A binder at this site on a NUDIX hydrolase from Polyangium had to cover aromatic and aliphatic side chains while accommodating the charged groups lying among them. Burying the former is favorable, but taking water from the latter is costly unless a polar partner replaces it. All structures and binding effects here were computed, not measured, and may be mistaken.

Target sequence: MKRFVRVIIRTTQGRFLVLRELSRPWWNFPGGKVERDESPIEAARRELMEEVGLDVEPAELELIDHGVFDVRGVAWEGFFYFAHHVRGEAKPREGEDVVSLSWSTLEELSSLASLPGLLEDVARLVQTRGPSTRQR

Starting nanobody, numbered sequentially along its chain: QVQLVETGGGLVQAGGSLRLSCAASGNISGLDVKGWFRQAPGKQRELVAAIRTSGGTNYADSVKGRFTISRDNTKGSVYLQMNSLKPEDTAVYYCAAFHHWLGTDGDDYWGRGTQVTVSS

Here is the predicted structure of the unmutated complex.
Amino acid sequence: MKRFVRVIIRTTQGRFLVLRELSRPWWNFPGGKVERDESPIEAARRELMEEVGLDVEPAELELIDHGVFDVRGVAWEGFFYFAHHVRGEAKPREGEDVVSLSWSTLEELSSLASLPGLLEDVARLVQTRGPSTRQR
Amino acid sequence: QVQLVETGGGLVQAGGSLRLSCAASGNISGLDVKGWFRQAPGKQRELVAAIRTSGGTNYADSVKGRFTISRDNTKGSVYLQMNSLKPEDTAVYYCAAFHHWLGTDGDDYWGRGTQVTVSS
């Protein structure tokens, strides 16, 4: 079964980290495919560092949602993590497909030329949690 | 192999209407977003309208109230009804289908595009 991860980071002002890839005109949370011999938590840490340059300890990743998606007859297992604490400054990394970052409110997510409502649905799952803390 | 084919483009006077159609061949099951994007010369490709499998829709602010996206649940075809067309709507319109969570690890599918030209 193929697996992917997404990592949700929310500021004290209710803003979520989203990114846009070079080949696509829509936004998504940081994340990607879980590689062979890699756990979902390892993939979440790797993808966050590779795409945006943020470091996260495994204990700071909370699984908030998990699902299976059938895409053209291929089953994908999705793992959605909330990061309680991260280190560094978010910025696009050289050599990655990421071209833009945004710290977006729920309202901005719904009105971005992004995906119709799907990012908001996941973002709402973390609204009862305290903000992600950040060490620079 | 998935192919998307747009039809219905053309030349129309300002204030007129066009209906774009997108037909899919091959297996598109599980591609949870289908939509219309457009690109004018010298500009980046932008979302026009999208529809989720669940029925939710999203529109660019510039087309709200004038354009309507719909789909045929039986055929899987996607349509864009474009009313009150303006010269600013002139662009190549692309149909796309994708799974939003997969990013670059999944496939997304694009048609070759259909030209829409709105004369003043």
């Amino acid at each position: 079964m193929k697996r992917f991860v997404r990592v949700i980071i929310r500021t004290t002002q209710g803003r979520f980290l989203v990114l846009r890839e070079l080949s696509r005109p829509w936004w998504n949370f940081p994340g990607g495919k879980v590689e062979r011999d890699e756990s979902p938590i390892e993939a979440a840490r790797r993808e966050l560092m590779e795409e945006v340059g943020l470091d996260v300890e495994p204990a700071e990743l909370e699984l908030i949602d998990h699902g299976v998606f059938d895409v053209r007859g291929v089953a994908w297992e999705g793992f959605f993590y909330f990061a309680h604490h991260v280190r560094g400054e978010a910025k696009p990394r050289e050599g990655e497909d990421v071209v833009s970052l945004s710290w977006s409110t729920l309202e901005e997510l719904s009105s971005l030329a992004s995906l119709p409502g799907l990012l908001e649905d996941v973002a709402r799952l973390v609204q009862t949690r305290g903000p992600s803390t950040r060490q620079r | 192999q998935v192919q998307l084919v747009e039809t219905g483009g053309g030349l129309v006077q300002a204030g007129g209407s066009l209906r774009l159609s997108c037909a899919a061949s091959g297996n598109i099951s599980g591609l949870d977003v289908k939509g219309w994007f457009r690109q004018a010369p010298g500009k980046q490709r932008e979302l026009v309208a999208a529809i989720r499998t669940s029925g939710g829709t999203n529109y660019a602010d510039s087309v709200k109230g004038r354009f309507t996206i719909s789909r045929d649940n039986t055929k899987g075809s996607v349509y864009l009804q474009m009313n009150s067309l303006k010269p600013e709507d002139t662009a190549v319109y692309y149909c796309a289908a994708f799974h939003h969570w997969l990013g670059t690890d999944g496939d997304d599918y694009w048609g070759r595009g259909t030209q829409v030209t709105v004369s003043s």

Initially, the binder's CDR3 placed Trp101 and Leu102 against target Phe4 and its neighbors. CDR1 met target Arg72, CDR2 covered target Pro116, and framework aromatics lay against target Pro25 and Trp26.

## Mutant 1

I28R/S29L was predicted to diminish binding greatly. In CDR1, Ile28 had grazed target Arg72, and Ser29 had shared a backbone hydrogen bond with it. The mutant could not be placed reliably, leaving the cause uncertain, and the starting design remained the incumbent.

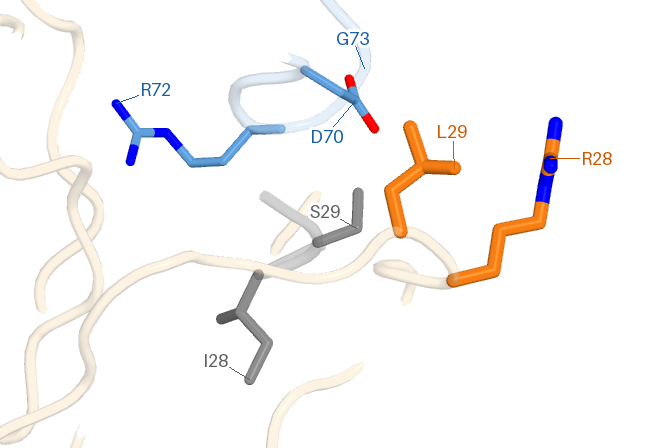
I28R/S29L near target Asp70, Arg72 and Gly73, with old side chains gray, new ones orange and target residues blue. Here and below, any dashes link polar atoms that lie close in one sampled model; only those that persist from model to model count as bonds in the text.

## Mutant 2

L102I/G103D was expected to enhance affinity and became the incumbent. In CDR3, Ile102 kept target Phe4 and Trp76 while trading Val71 for Phe69. Gly103 had offered a backbone hydrogen bond to target Arg24; aspartate formed salt bridges with target Arg6 and Arg24. These may have outweighed repulsion from target Glu21, although neither mutation was tested alone.

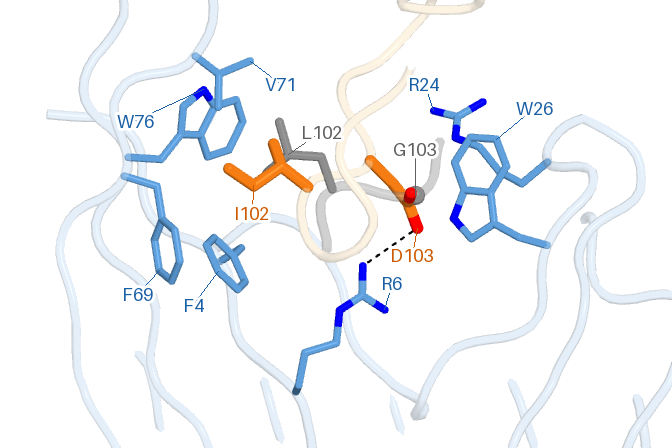
L102I/G103D among target Phe4, Arg6, Arg24 and Trp76.

## Mutant 3

With N58G, computed binding went up, and the mutation was kept. Removing this CDR2 side chain left little contact with target Pro116, and binder Val2 and Asn27 lost interactions with target Arg72. These losses did not explain the gain.

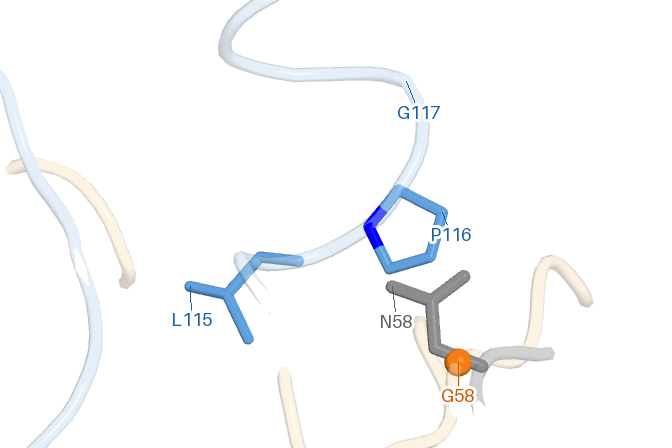
N58G beside target Leu115, Pro116 and Gly117.

## Mutant 4

S29G/D103E came out behind the incumbent in the prediction. Gly29 preserved the backbone bond to target Arg72. The longer Glu103 bridged to target Arg6, which Asp103 no longer did in the incumbent's model, but approached target Glu51 as well as Glu21. Added repulsion or a more flexible CDR1 could have been responsible.

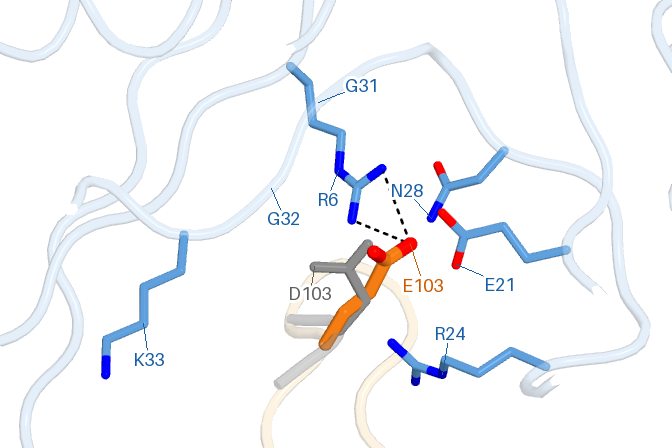
D103E near target Arg6, Glu21 and Arg24.

## Mutant 5

G58A/D103N/D107Y was expected to be a much weaker binder and was dropped. Previously, binder Gly58 had skimmed target Pro116, Asp103 had rested against target Arg24, and Asp107 had lightly met target Val71, Arg72 and Trp76. No dependable binding geometry emerged, so no single mutation could be blamed.

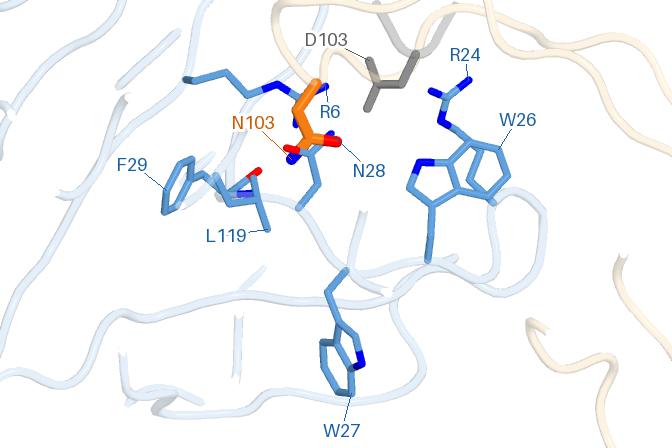
D103N, overlaid on the earlier design's pose, near target Arg6, Arg24 and Asn28.

## Mutant 6

H100I/D105E was predicted to boost binding and was carried forward. In CDR3, Ile100 retained histidine's backbone hydrogen bond to target Asn28 and contact with Leu118, while exchanging target Leu119 for Leu115. An aliphatic side chain plausibly suited these leucines better. Neither acid at binder position 105 held a steady contact, but a contribution there could not be excluded.

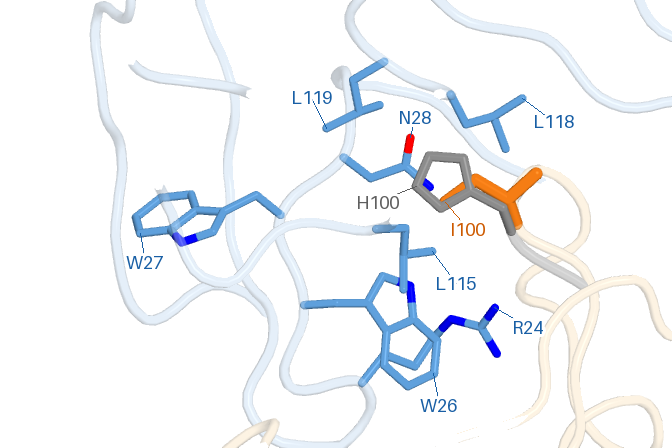
H100I beside target Asn28, Leu115, Leu118 and Leu119.

## Mutant 7

G56S/I102L/D103N came out ahead in the prediction and became the incumbent. Binder position 56 stayed marginal to target Pro116, while the restored Leu102 added target Lys33 and Val71 to its contacts. Asn103 replaced a salt bridge with hydrogen bonds to target Arg6 and Asn28, touched target Trp26, and bonded through its backbone to target Arg24.

A neutral amide may have satisfied this polar pocket without repelling target Glu21. Binder Arg52 also gained a salt bridge to target Asp121, and the credit could not be divided among the mutations.

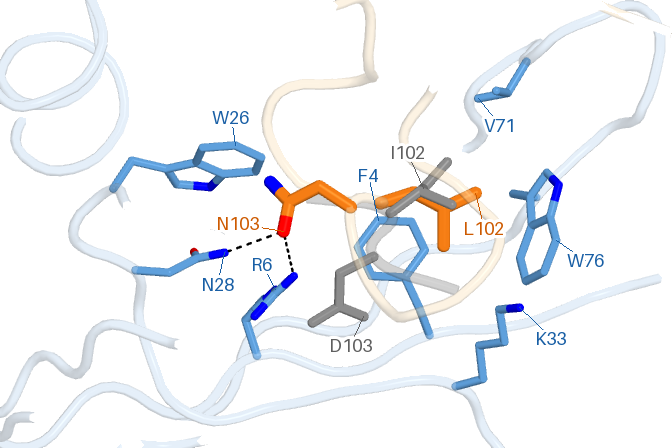
I102L/D103N among target Phe4, Arg6, Asn28, Lys33 and Val71.

## Mutant 8

R52S sent computed binding sharply down. In CDR2, Arg52 had lain against target Pro116, hydrogen-bonded to its backbone and paired with target Asp121. Serine scarcely reached the proline. As a lone mutation, it suggested that arginine's length and charge anchored this edge of the interface.

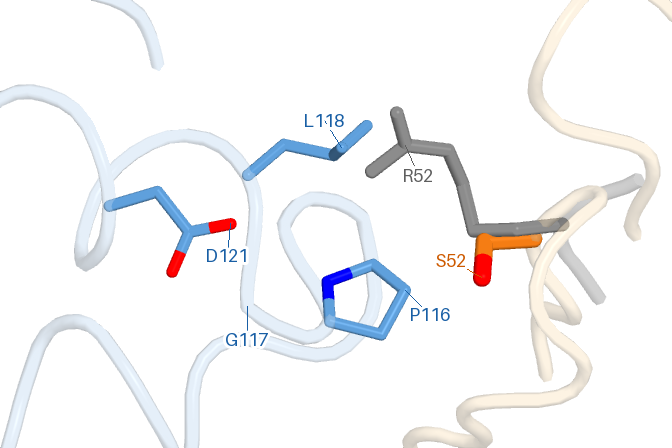
R52S near target Pro116 and Asp121.

## Mutant 9

H99D/T104G was expected to reduce affinity greatly. In CDR3, Asp99 kept target Val71 but lost histidine's contact with target Phe69. Gly104 gave up threonine's contact with target Gly32 and only brushed target Arg24. Charge beside a nonpolar patch and a looser loop were both plausible costs.

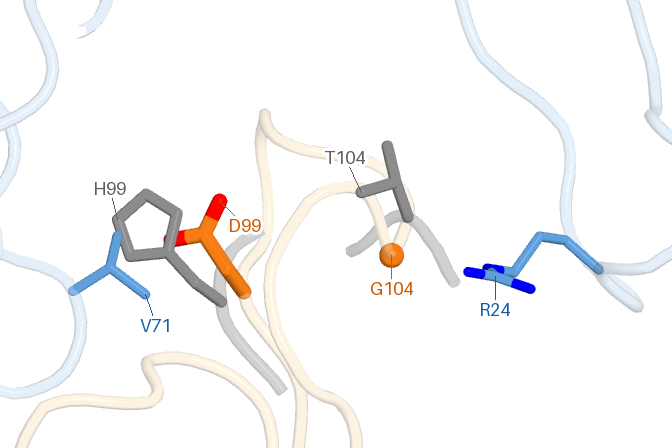
H99D/T104G near target Arg24 and Val71, with the old binder overlaid on the new pose.

## Mutant 10

N103Y fell far behind in the prediction. Tyrosine kept hydrogen bonds to target Arg6 and Arg24 and added others to target Glu51 and Gly31, but lost asparagine's bond to target Asn28. Binder Trp101 also lost target Leu125, and Glu105 its backbone bond to target Lys33. The bulky ring may have made its contacts at the surrounding loop's expense.

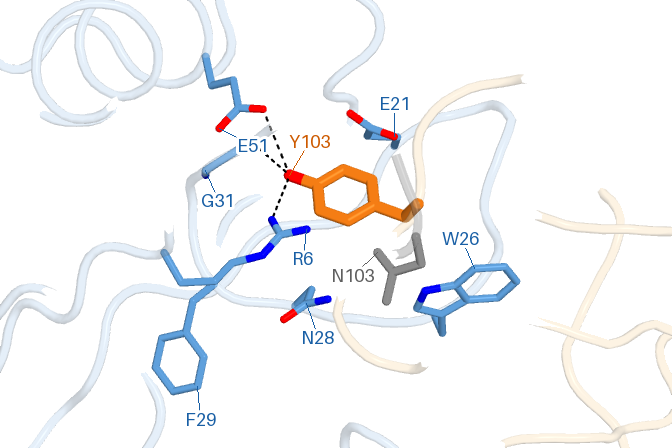
N103Y among target Arg6, Asn28, Gly31 and Glu51.

## Mutant 11

G30R/L31D/F98D was predicted to diminish binding severely. The new side chains formed salt bridges with target Asp70, Arg72 and Arg24, respectively. However, the binder shifted, Phe98's contact with target Leu115 disappeared, and CDR1 lost backbone bonds to target Arg72. The ion pairs apparently could not repay the lost fit and the cost of dehydrating charges.

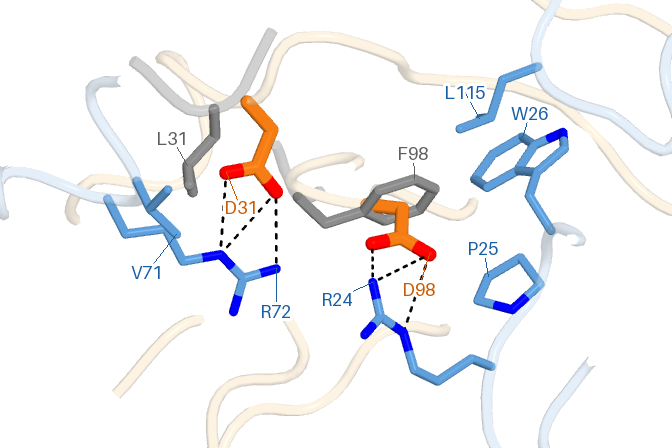
L31D/F98D near target Arg24, Trp26, Arg72 and Leu115.

## Mutant 12

For S29E/L102A/E105D, computed binding went far down. Glu29 lost serine's backbone bond to target Arg72, and the short Ala102 kept target Phe4 and Trp76 but no longer reached Lys33 or Val71. Asp105 exchanged a backbone bond to target Lys33 for a salt bridge, which seemingly did not offset those losses.

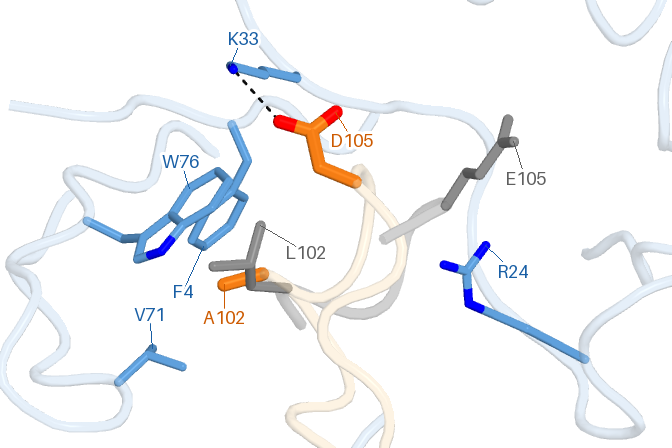
L102A/E105D near target Phe4, Lys33, Val71 and Trp76.

## Mutant 13

N103S was expected to be a weaker binder than the incumbent. Serine retained the backbone bond to target Arg24, but lacked asparagine's hydrogen bonds to target Arg6 and Asn28 and its contact with Trp26. It was probably too short to span the pocket.

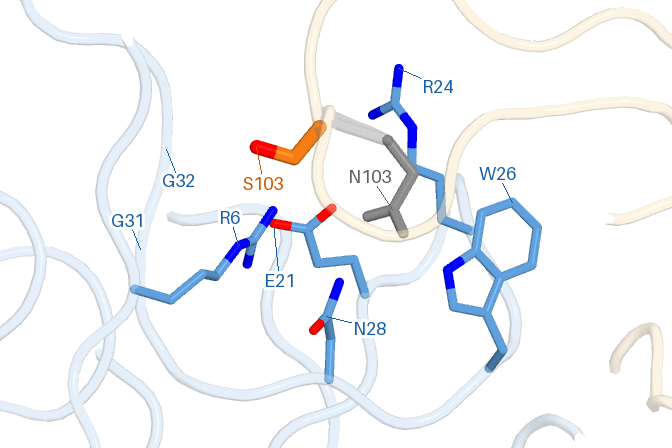
N103S near target Arg6, Arg24, Trp26 and Asn28.

## Mutant 14

L102G/D107K was expected to reduce affinity by a large margin. Glycine lost Leu102's contacts with target Phe4, Lys33, Val71 and Trp76, while the charge reversal removed Asp107's salt bridge to target Lys33. The binder adopted a different pose, and either loss could have contributed.

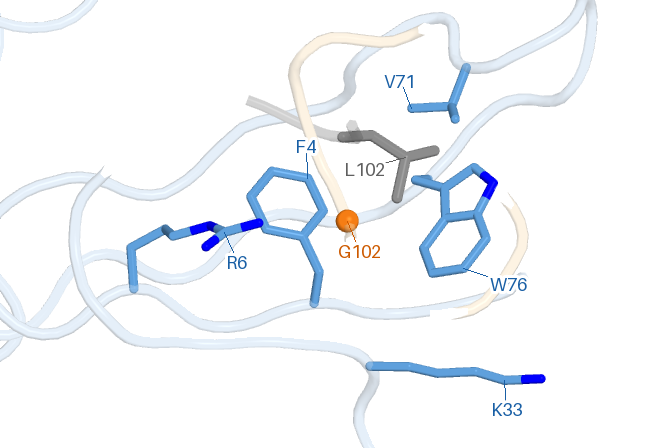
L102G beside target Phe4, Lys33, Val71 and Trp76.

## Mutant 15

A50V/L102I came out behind in the prediction. In CDR2, Val50 lost alanine's contact with target Pro116 and only grazed target Leu115. Ile102 lost target Lys33, and neighboring Asn103 lost target Trp26 and Asn28. Branching near the backbone may have disturbed either site, though isoleucine had earlier been part of a predicted gain alongside Asp103.

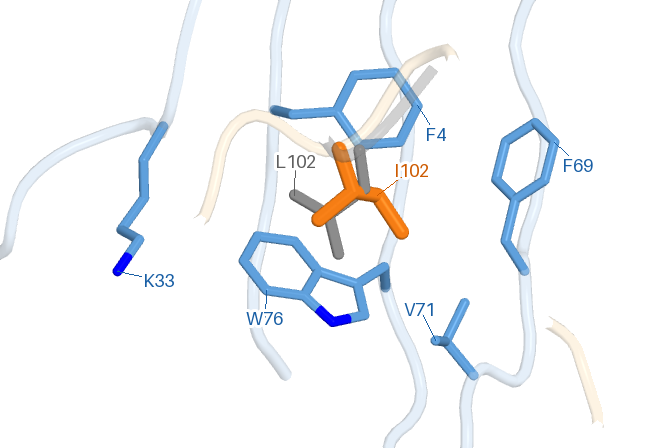
L102I among target Phe4, Lys33, Val71 and Trp76.

## What the predictions favored

The best design was mutant 7, predicted to bind far more strongly than the start, with a confidently modelled interface. It carried G56S/N58G/H100I/G103N/D105E, with position 102 back at leucine.

Final sequence: QVQLVETGGGLVQAGGSLRLSCAASGNISGLDVKGWFRQAPGKQRELVAAIRTSGSTGYADSVKGRFTISRDNTKGSVYLQMNSLKPEDTAVYYCAAFHIWLNTEGDDYWGRGTQVTVSS

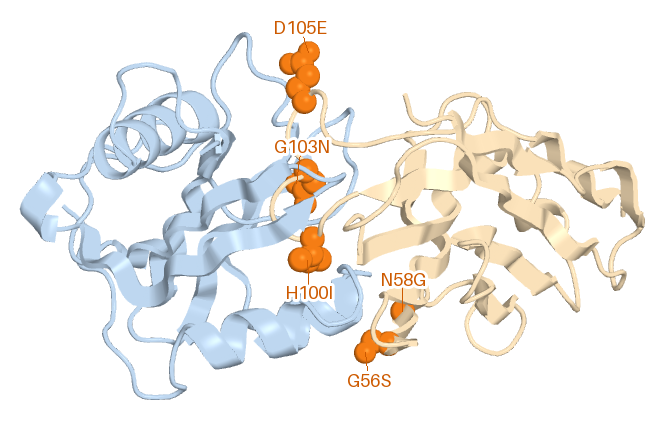
The final complex, with the target pale blue, the binder pale orange and side chains differing from the start as orange spheres.

The predictions favored a CDR3 with substantial hydrophobic side chains: Phe98 and Ile100 against target Leu115, and Trp101 and Leu102 around target Phe4, although Trp101 was never varied. At binder position 103 they preferred a medium-sized amide, able to reach target Arg6 and Asn28, over serine or tyrosine.

Around this core, they favored the binder's long, positive Arg52 at target Pro116 and Asp121, with glycine at binder position 58. The best design also preserved His99 beside target Phe69, Asp107 opposite target Lys33, CDR1's backbone bonds to target Arg72, and the framework aromatics on target Pro25 and Trp26. Mutants that shortened Arg52 or Leu102, or traded close nonpolar and backbone contacts for new charges, were predicted to bind much more weakly, even when they gained salt bridges.